Designing a minibinder for a nitrogenase-associated protein

The target is a nitrogenase-associated protein from Pseudomonadota.

Target sequence: MSSVIFYEKPGCTGNARQKALLREAGHEVEARNLLVHPWTAGALRSFFGGRPVAEWFNTSAPRIKSGEVSPQTLDEAAALALMLAEPLLIRRPLIECDGRRECGFDAAIERWLAVAQPAGDREGCPRNGAHAAHEPHACPSPASPAAGAA

Starting binder sequence: QSFREKVLRLIRLASRMIRETDDEELRELLEGIRRVLMRMYRRGGPPSELVRRLYMALVRAYYKNAREAREKARRAR

Every structure and binding outcome here comes from computation, not measurement.

1. Binder L50 rests against target R63 and L82, while binder M56 has no steady contact. Does changing L to A at position 50 and M to E at position 56 reduce affinity? Yes, predicted affinity falls, so the starting sequence remains the working design. The variant cannot be placed reliably on the target; alanine may be too short to replace leucine's packing.

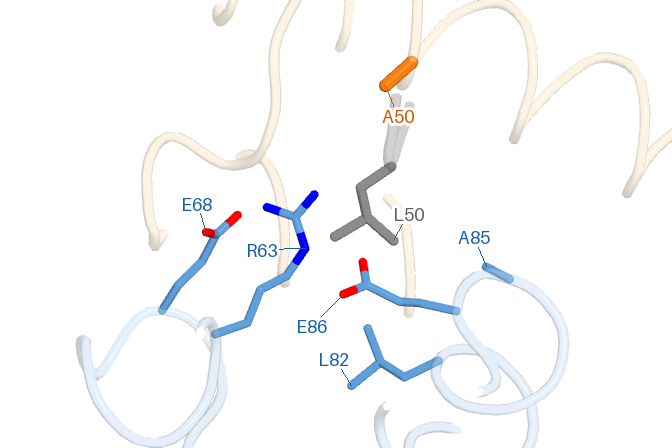
L to A at position 50, overlaid on the earlier pose, with the old side chain gray, the new one orange, and target R63, E68, L82, A85 and E86 blue. Only one of the repeated predictions is pictured each time, with dashes for its possible hydrogen bonds; the discussion ignores those that don't recur across predictions.

2. Binder E25 grazes target G42, and binder R60 has no regular partner. If the working design acquires E to H at position 25 and R to F at position 60, which way does binding move? Downward, by prediction. The binding geometry becomes uncertain, and neither substitution can be singled out.

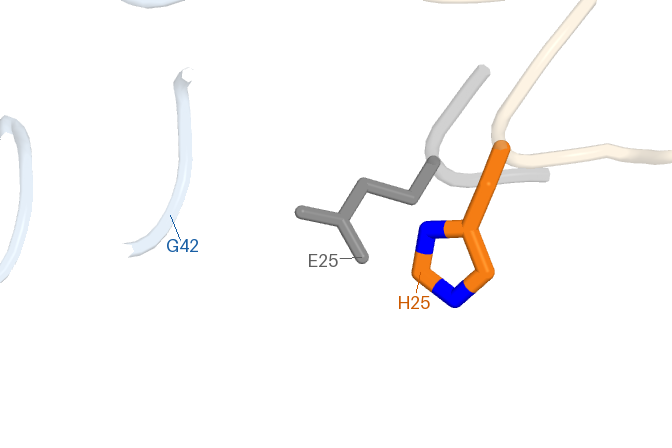
E to H at position 25, overlaid on the earlier pose near target G42.

3. Binder R43 brushes target G67 and E68, while P47, in a binder loop, makes no lasting contact. Are R to M at position 43 and P to A at position 47 worth keeping? No, modelled binding declines. No dependable arrangement emerges, perhaps because a charge near target E68 is lost or the loop loosens without proline.

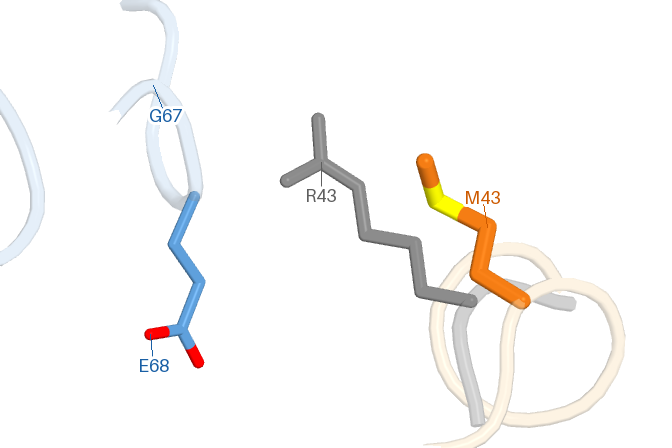
R to M at position 43, overlaid on the earlier pose near target G67 and E68.

4. Binder R53 lies against target E86, with binder R60 unengaged. Do R to L at position 53 and R to K at position 60 strengthen binding? No, predicted binding weakens. The binder's placement is unclear, but leucine plausibly suits an acidic neighbor less well than arginine does.

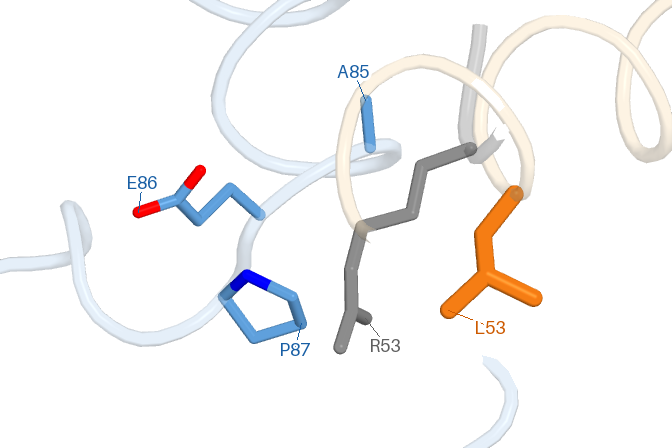
R to L at position 53, overlaid on the earlier pose near target A85, E86 and P87.

5. Binder L50 meets target R63 and L82, whereas binder N65 has no consistent contact. Is a variant with L to A at position 50 and N to F at position 65 a stronger binder? No, it is computed to be weaker. Its position is unresolved, and a repeated setback with A50 suggests, without proving, that the leucine matters.

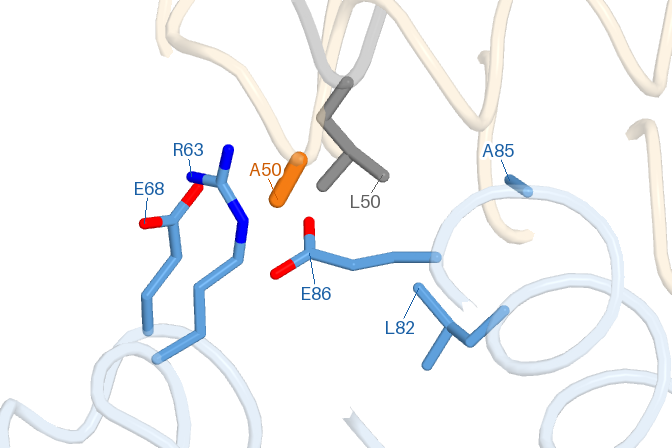
L to A at position 50, overlaid on the earlier pose near target R63, E68, L82, A85 and E86.

6. Neither L8 nor A57 of the binder touches the target steadily. Are L to M at position 8 and A to L at position 57 likely to be harmful? No, predicted binding improves greatly, and both enter the working design. Binder L57 now packs against target A81, L84 and A85, and binder S48 gains a hydrogen bond to target R63. Since M8 remains unengaged, the likeliest explanation is leucine covering a nonpolar patch beyond alanine's reach, though neither substitution is tested alone.

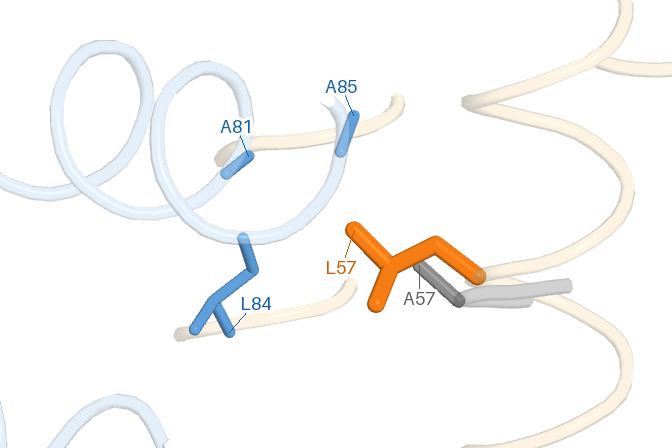
A to L at position 57, with target A81, L84 and A85.

7. Binder E49 only skims target R63, and binder N65 still lacks a partner. Does changing E to D at position 49 and N to M at position 65 reduce affinity? No, predicted affinity rises, and both are carried forward. D49 forms a salt bridge with target R63, while M65 finds no steady contact. The shorter acid may position its charge better, although M65 could also contribute.

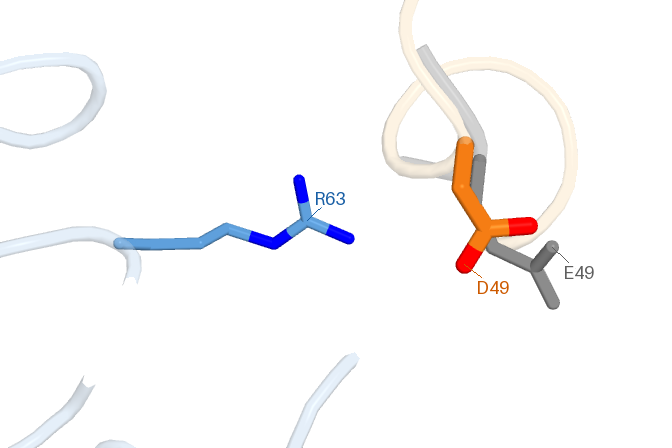
E to D at position 49, with target R63.

8. Binder L50 contacts target R63 and L82, and binder L57 now sits against target L84 and A85. With L to A at position 50 and L to S at position 57, where does binding go? Sharply downward, the prediction says. No convincing complex forms, probably because the small replacements strip away nonpolar packing.

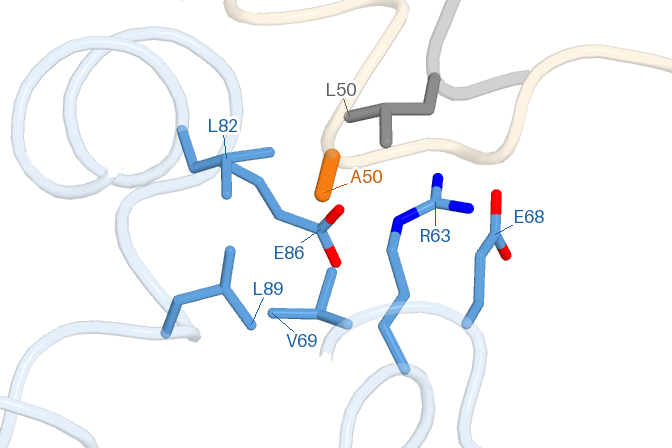
L to A at position 50, overlaid on the earlier pose near target R63, E68, V69, L82, E86 and L89.

9. Binder E28 lightly touches target A77, while binder P46 has no stable contact. Are E to S at position 28 and P to E at position 46 worth adopting? Not especially: modelled binding barely changes, and neither is kept. S28 still grazes target A77 and E46 stays unengaged, suggesting that both positions are peripheral.

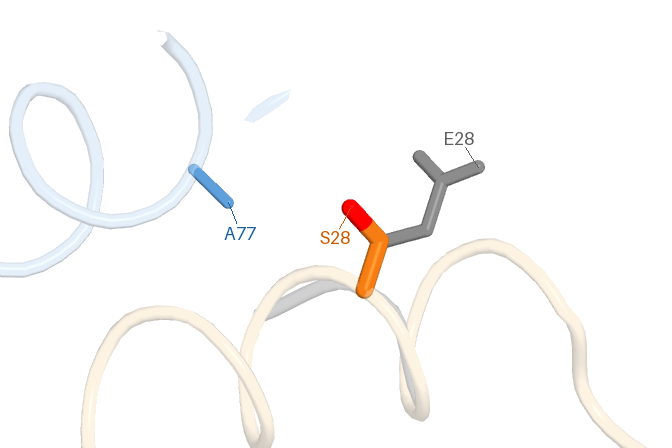
E to S at position 28, with target A77.

10. Binder V36 nestles against target A78 and L82, and binder L57 against target L84 and A85. Do V to A at position 36 and L to F at position 57 bring stronger binding? No, predicted binding is far weaker. The new contacts cannot be read reliably; alanine may leave a gap, phenylalanine may crowd the target helix, or both.

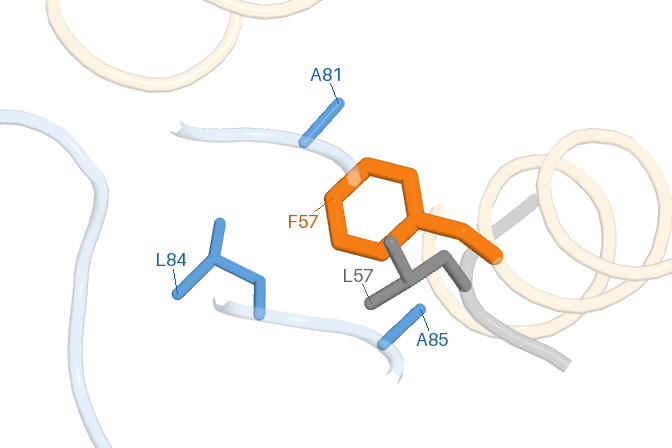
L to F at position 57, with target A81, L84 and A85.

11. Binder G32 just reaches target A77, A78 and A81, beside the contact of binder V36 with target A78 and L82. Is a variant with G to M at position 32 and V to F at position 36 stronger? No, it is computed to bind much more weakly. It finds no clear seat, plausibly because added bulk holds the helices apart.

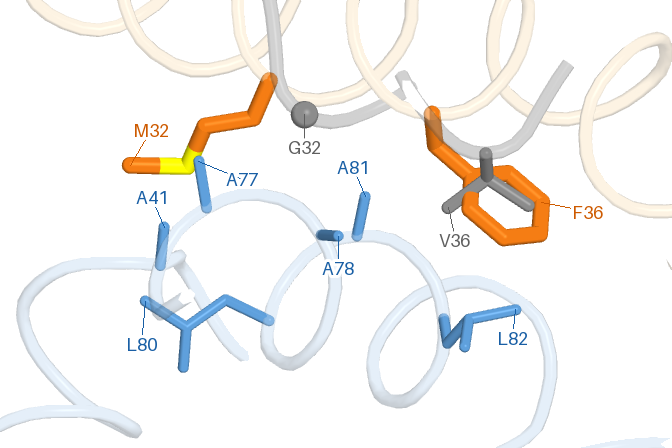
G to M at position 32 and V to F at position 36, with target A41, A77, A78, L80, A81 and L82.

12. Binder R39 hydrogen-bonds to target T73, and binder R60 now brushes target L84. Are R to M at position 39 and R to Q at position 60 likely to hurt? No, they are predicted to be about neutral, and the working design stands. M39 leans on target L74, while Q60 makes no steady contact. New packing may offset the lost hydrogen bond.

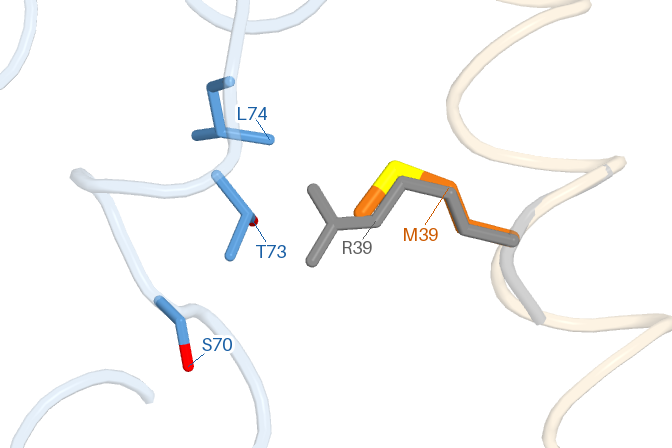
R to M at position 39, with target S70, T73 and L74.

13. Binder L29 presses against target A81 and L84, while binder G32 skims target A77, A78 and A81. Does changing L to M at position 29 and G to V at position 32 reduce affinity? Yes, predicted affinity drops steeply. The complex is poorly defined. As in step 11, position 32 may lack room for a larger residue, though neither step isolates it.

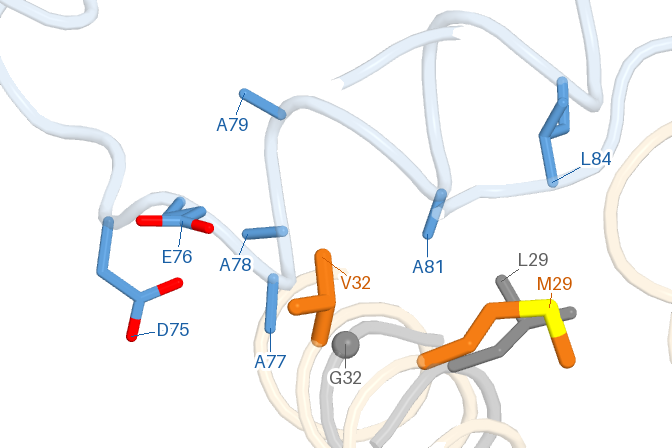
L to M at position 29 and G to V at position 32, overlaid on the earlier pose near target A77, A78, A81 and L84.

14. Binder E25 now hydrogen-bonds to the backbone of target G42, and binder R60 grazes target L84. Given E to L at position 25 and R to F at position 60, which way does binding move? Modelled binding goes down. Neither new residue holds a contact, and binder S48 loses its hydrogen bond to target R63. Leucine's side chain cannot replace glutamate's hydrogen bond, which may explain part of the decline.

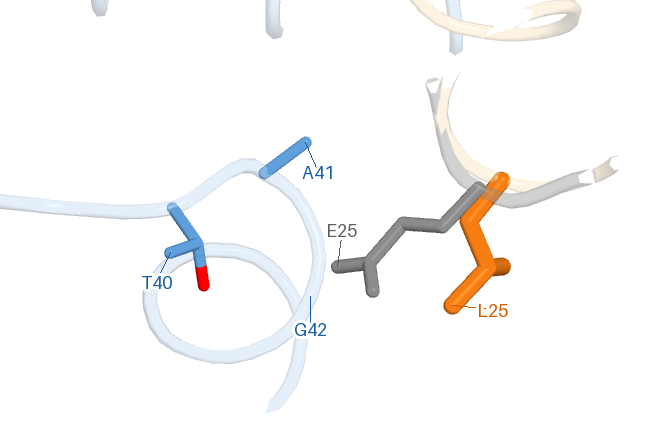
E to L at position 25, with target T40, A41 and G42.

15. Binder R39 hydrogen-bonds to target T73. Binder R53, although near the like charge of target R63, packs against target A85 and E86, hydrogen-bonding to the former's backbone and salt-bridging to the latter. Are R to Y at position 39 and R to I at position 53 worth keeping? No, predicted binding declines severely. No trustworthy placement remains. Because position 39 tolerates methionine and step 4 also removes R53, losing that arginine is the stronger suspect, though tyrosine may also fit badly.

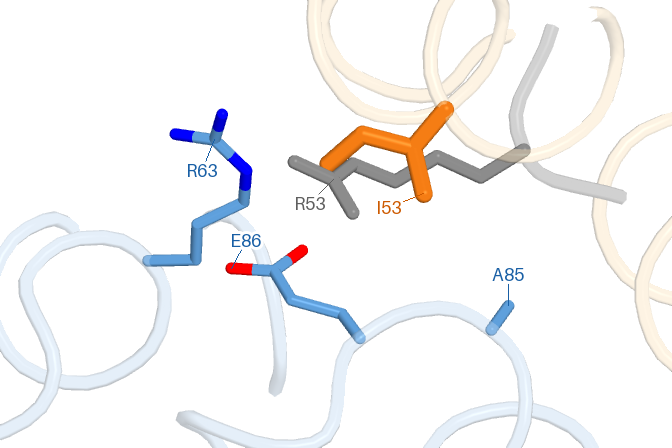
R to I at position 53, with target R63, A85 and E86.

16. Binder E25 bonds to the target backbone at G42, and binder R35 lies against target D75 in a salt bridge. Do E to D at position 25 and R to E at position 35 strengthen binding? No, computed binding weakens greatly. The geometry is uncertain, but E35 would probably repel target D75, and binder D25 may fall short of the backbone.

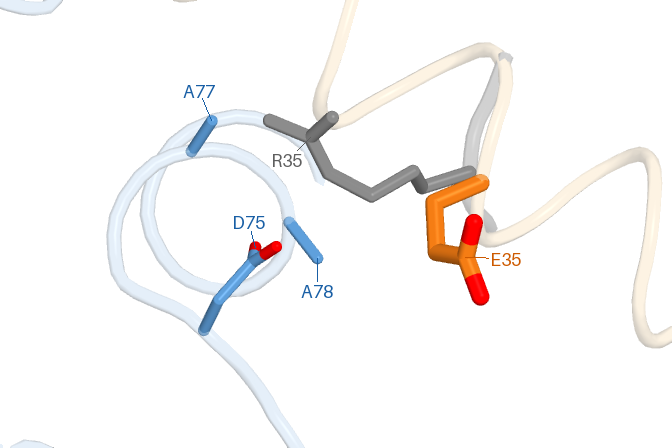
R to E at position 35, overlaid on the earlier pose near target D75, A77 and A78.

17. Binder L29 covers target A81 and L84, and binder L57 covers target L84 and A85. Is a variant with L to V at position 29 and L to I at position 57 stronger? No, it is predicted to be weaker. V29 only brushes target A41, A81 and L84, I57 keeps leucine's partners, and binder R53 stops packing against target E86. Valine's shorter reach is a plausible cause, though isoleucine's branching could also shift the fit.

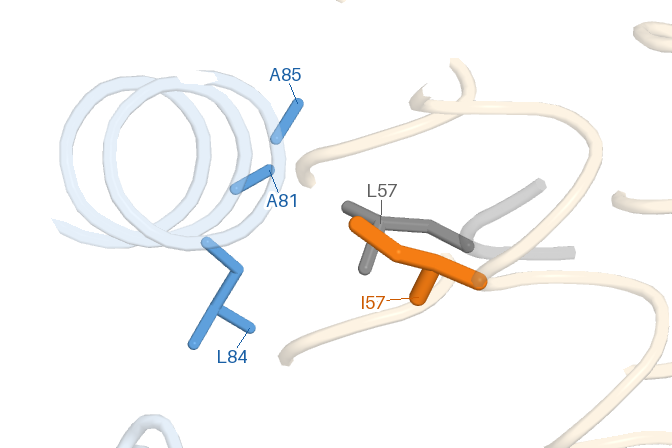
L to I at position 57, with target A81, L84 and A85.

The best design is the one from step 7, with a confidently modelled interface and far better predicted binding than the start. It carries L to M at position 8, E to D at position 49, A to L at position 57 and N to M at position 65.

Final binder sequence: QSFREKVMRLIRLASRMIRETDDEELRELLEGIRRVLMRMYRRGGPPSDLVRRLYMLLVRAYYKMAREAREKARRAR

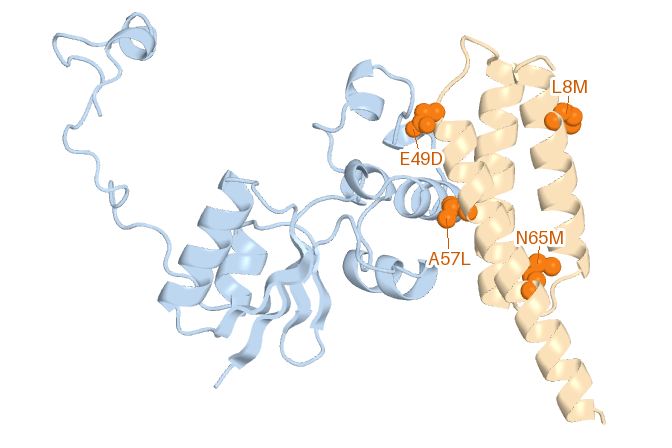
The final complex, with the target pale blue, the binder pale orange, and side chains that differ from the start as orange spheres.

The predictions favor a closely fitted nonpolar core over target A78, A81, L82, L84 and A85. The binder supplies it with leucines at positions 29, 50 and 57, valine at 36, and glycine at 32, where space appears tight. Around this core they favor complementary charges: binder R35 with target D75, binder D49 with target R63, and binder R53 with target E86. Hydrogen bonds complete the rim, from binder E25 to target G42, binder R39 to target T73, binder R43 to target E68, and binder S48 to target R63 and E68. Binder positions 28 and 46 appear tolerant, as do methionine at 39 and glutamine at 60.

Because the substitutions come in pairs, preferences at single positions remain inferences. With that caution, the predictions argue against shrinking the binder's core residues, adding bulk at 32, placing aromatic rings at 36 or 57, reversing the charge at 35, and making 25 or 53 nonpolar.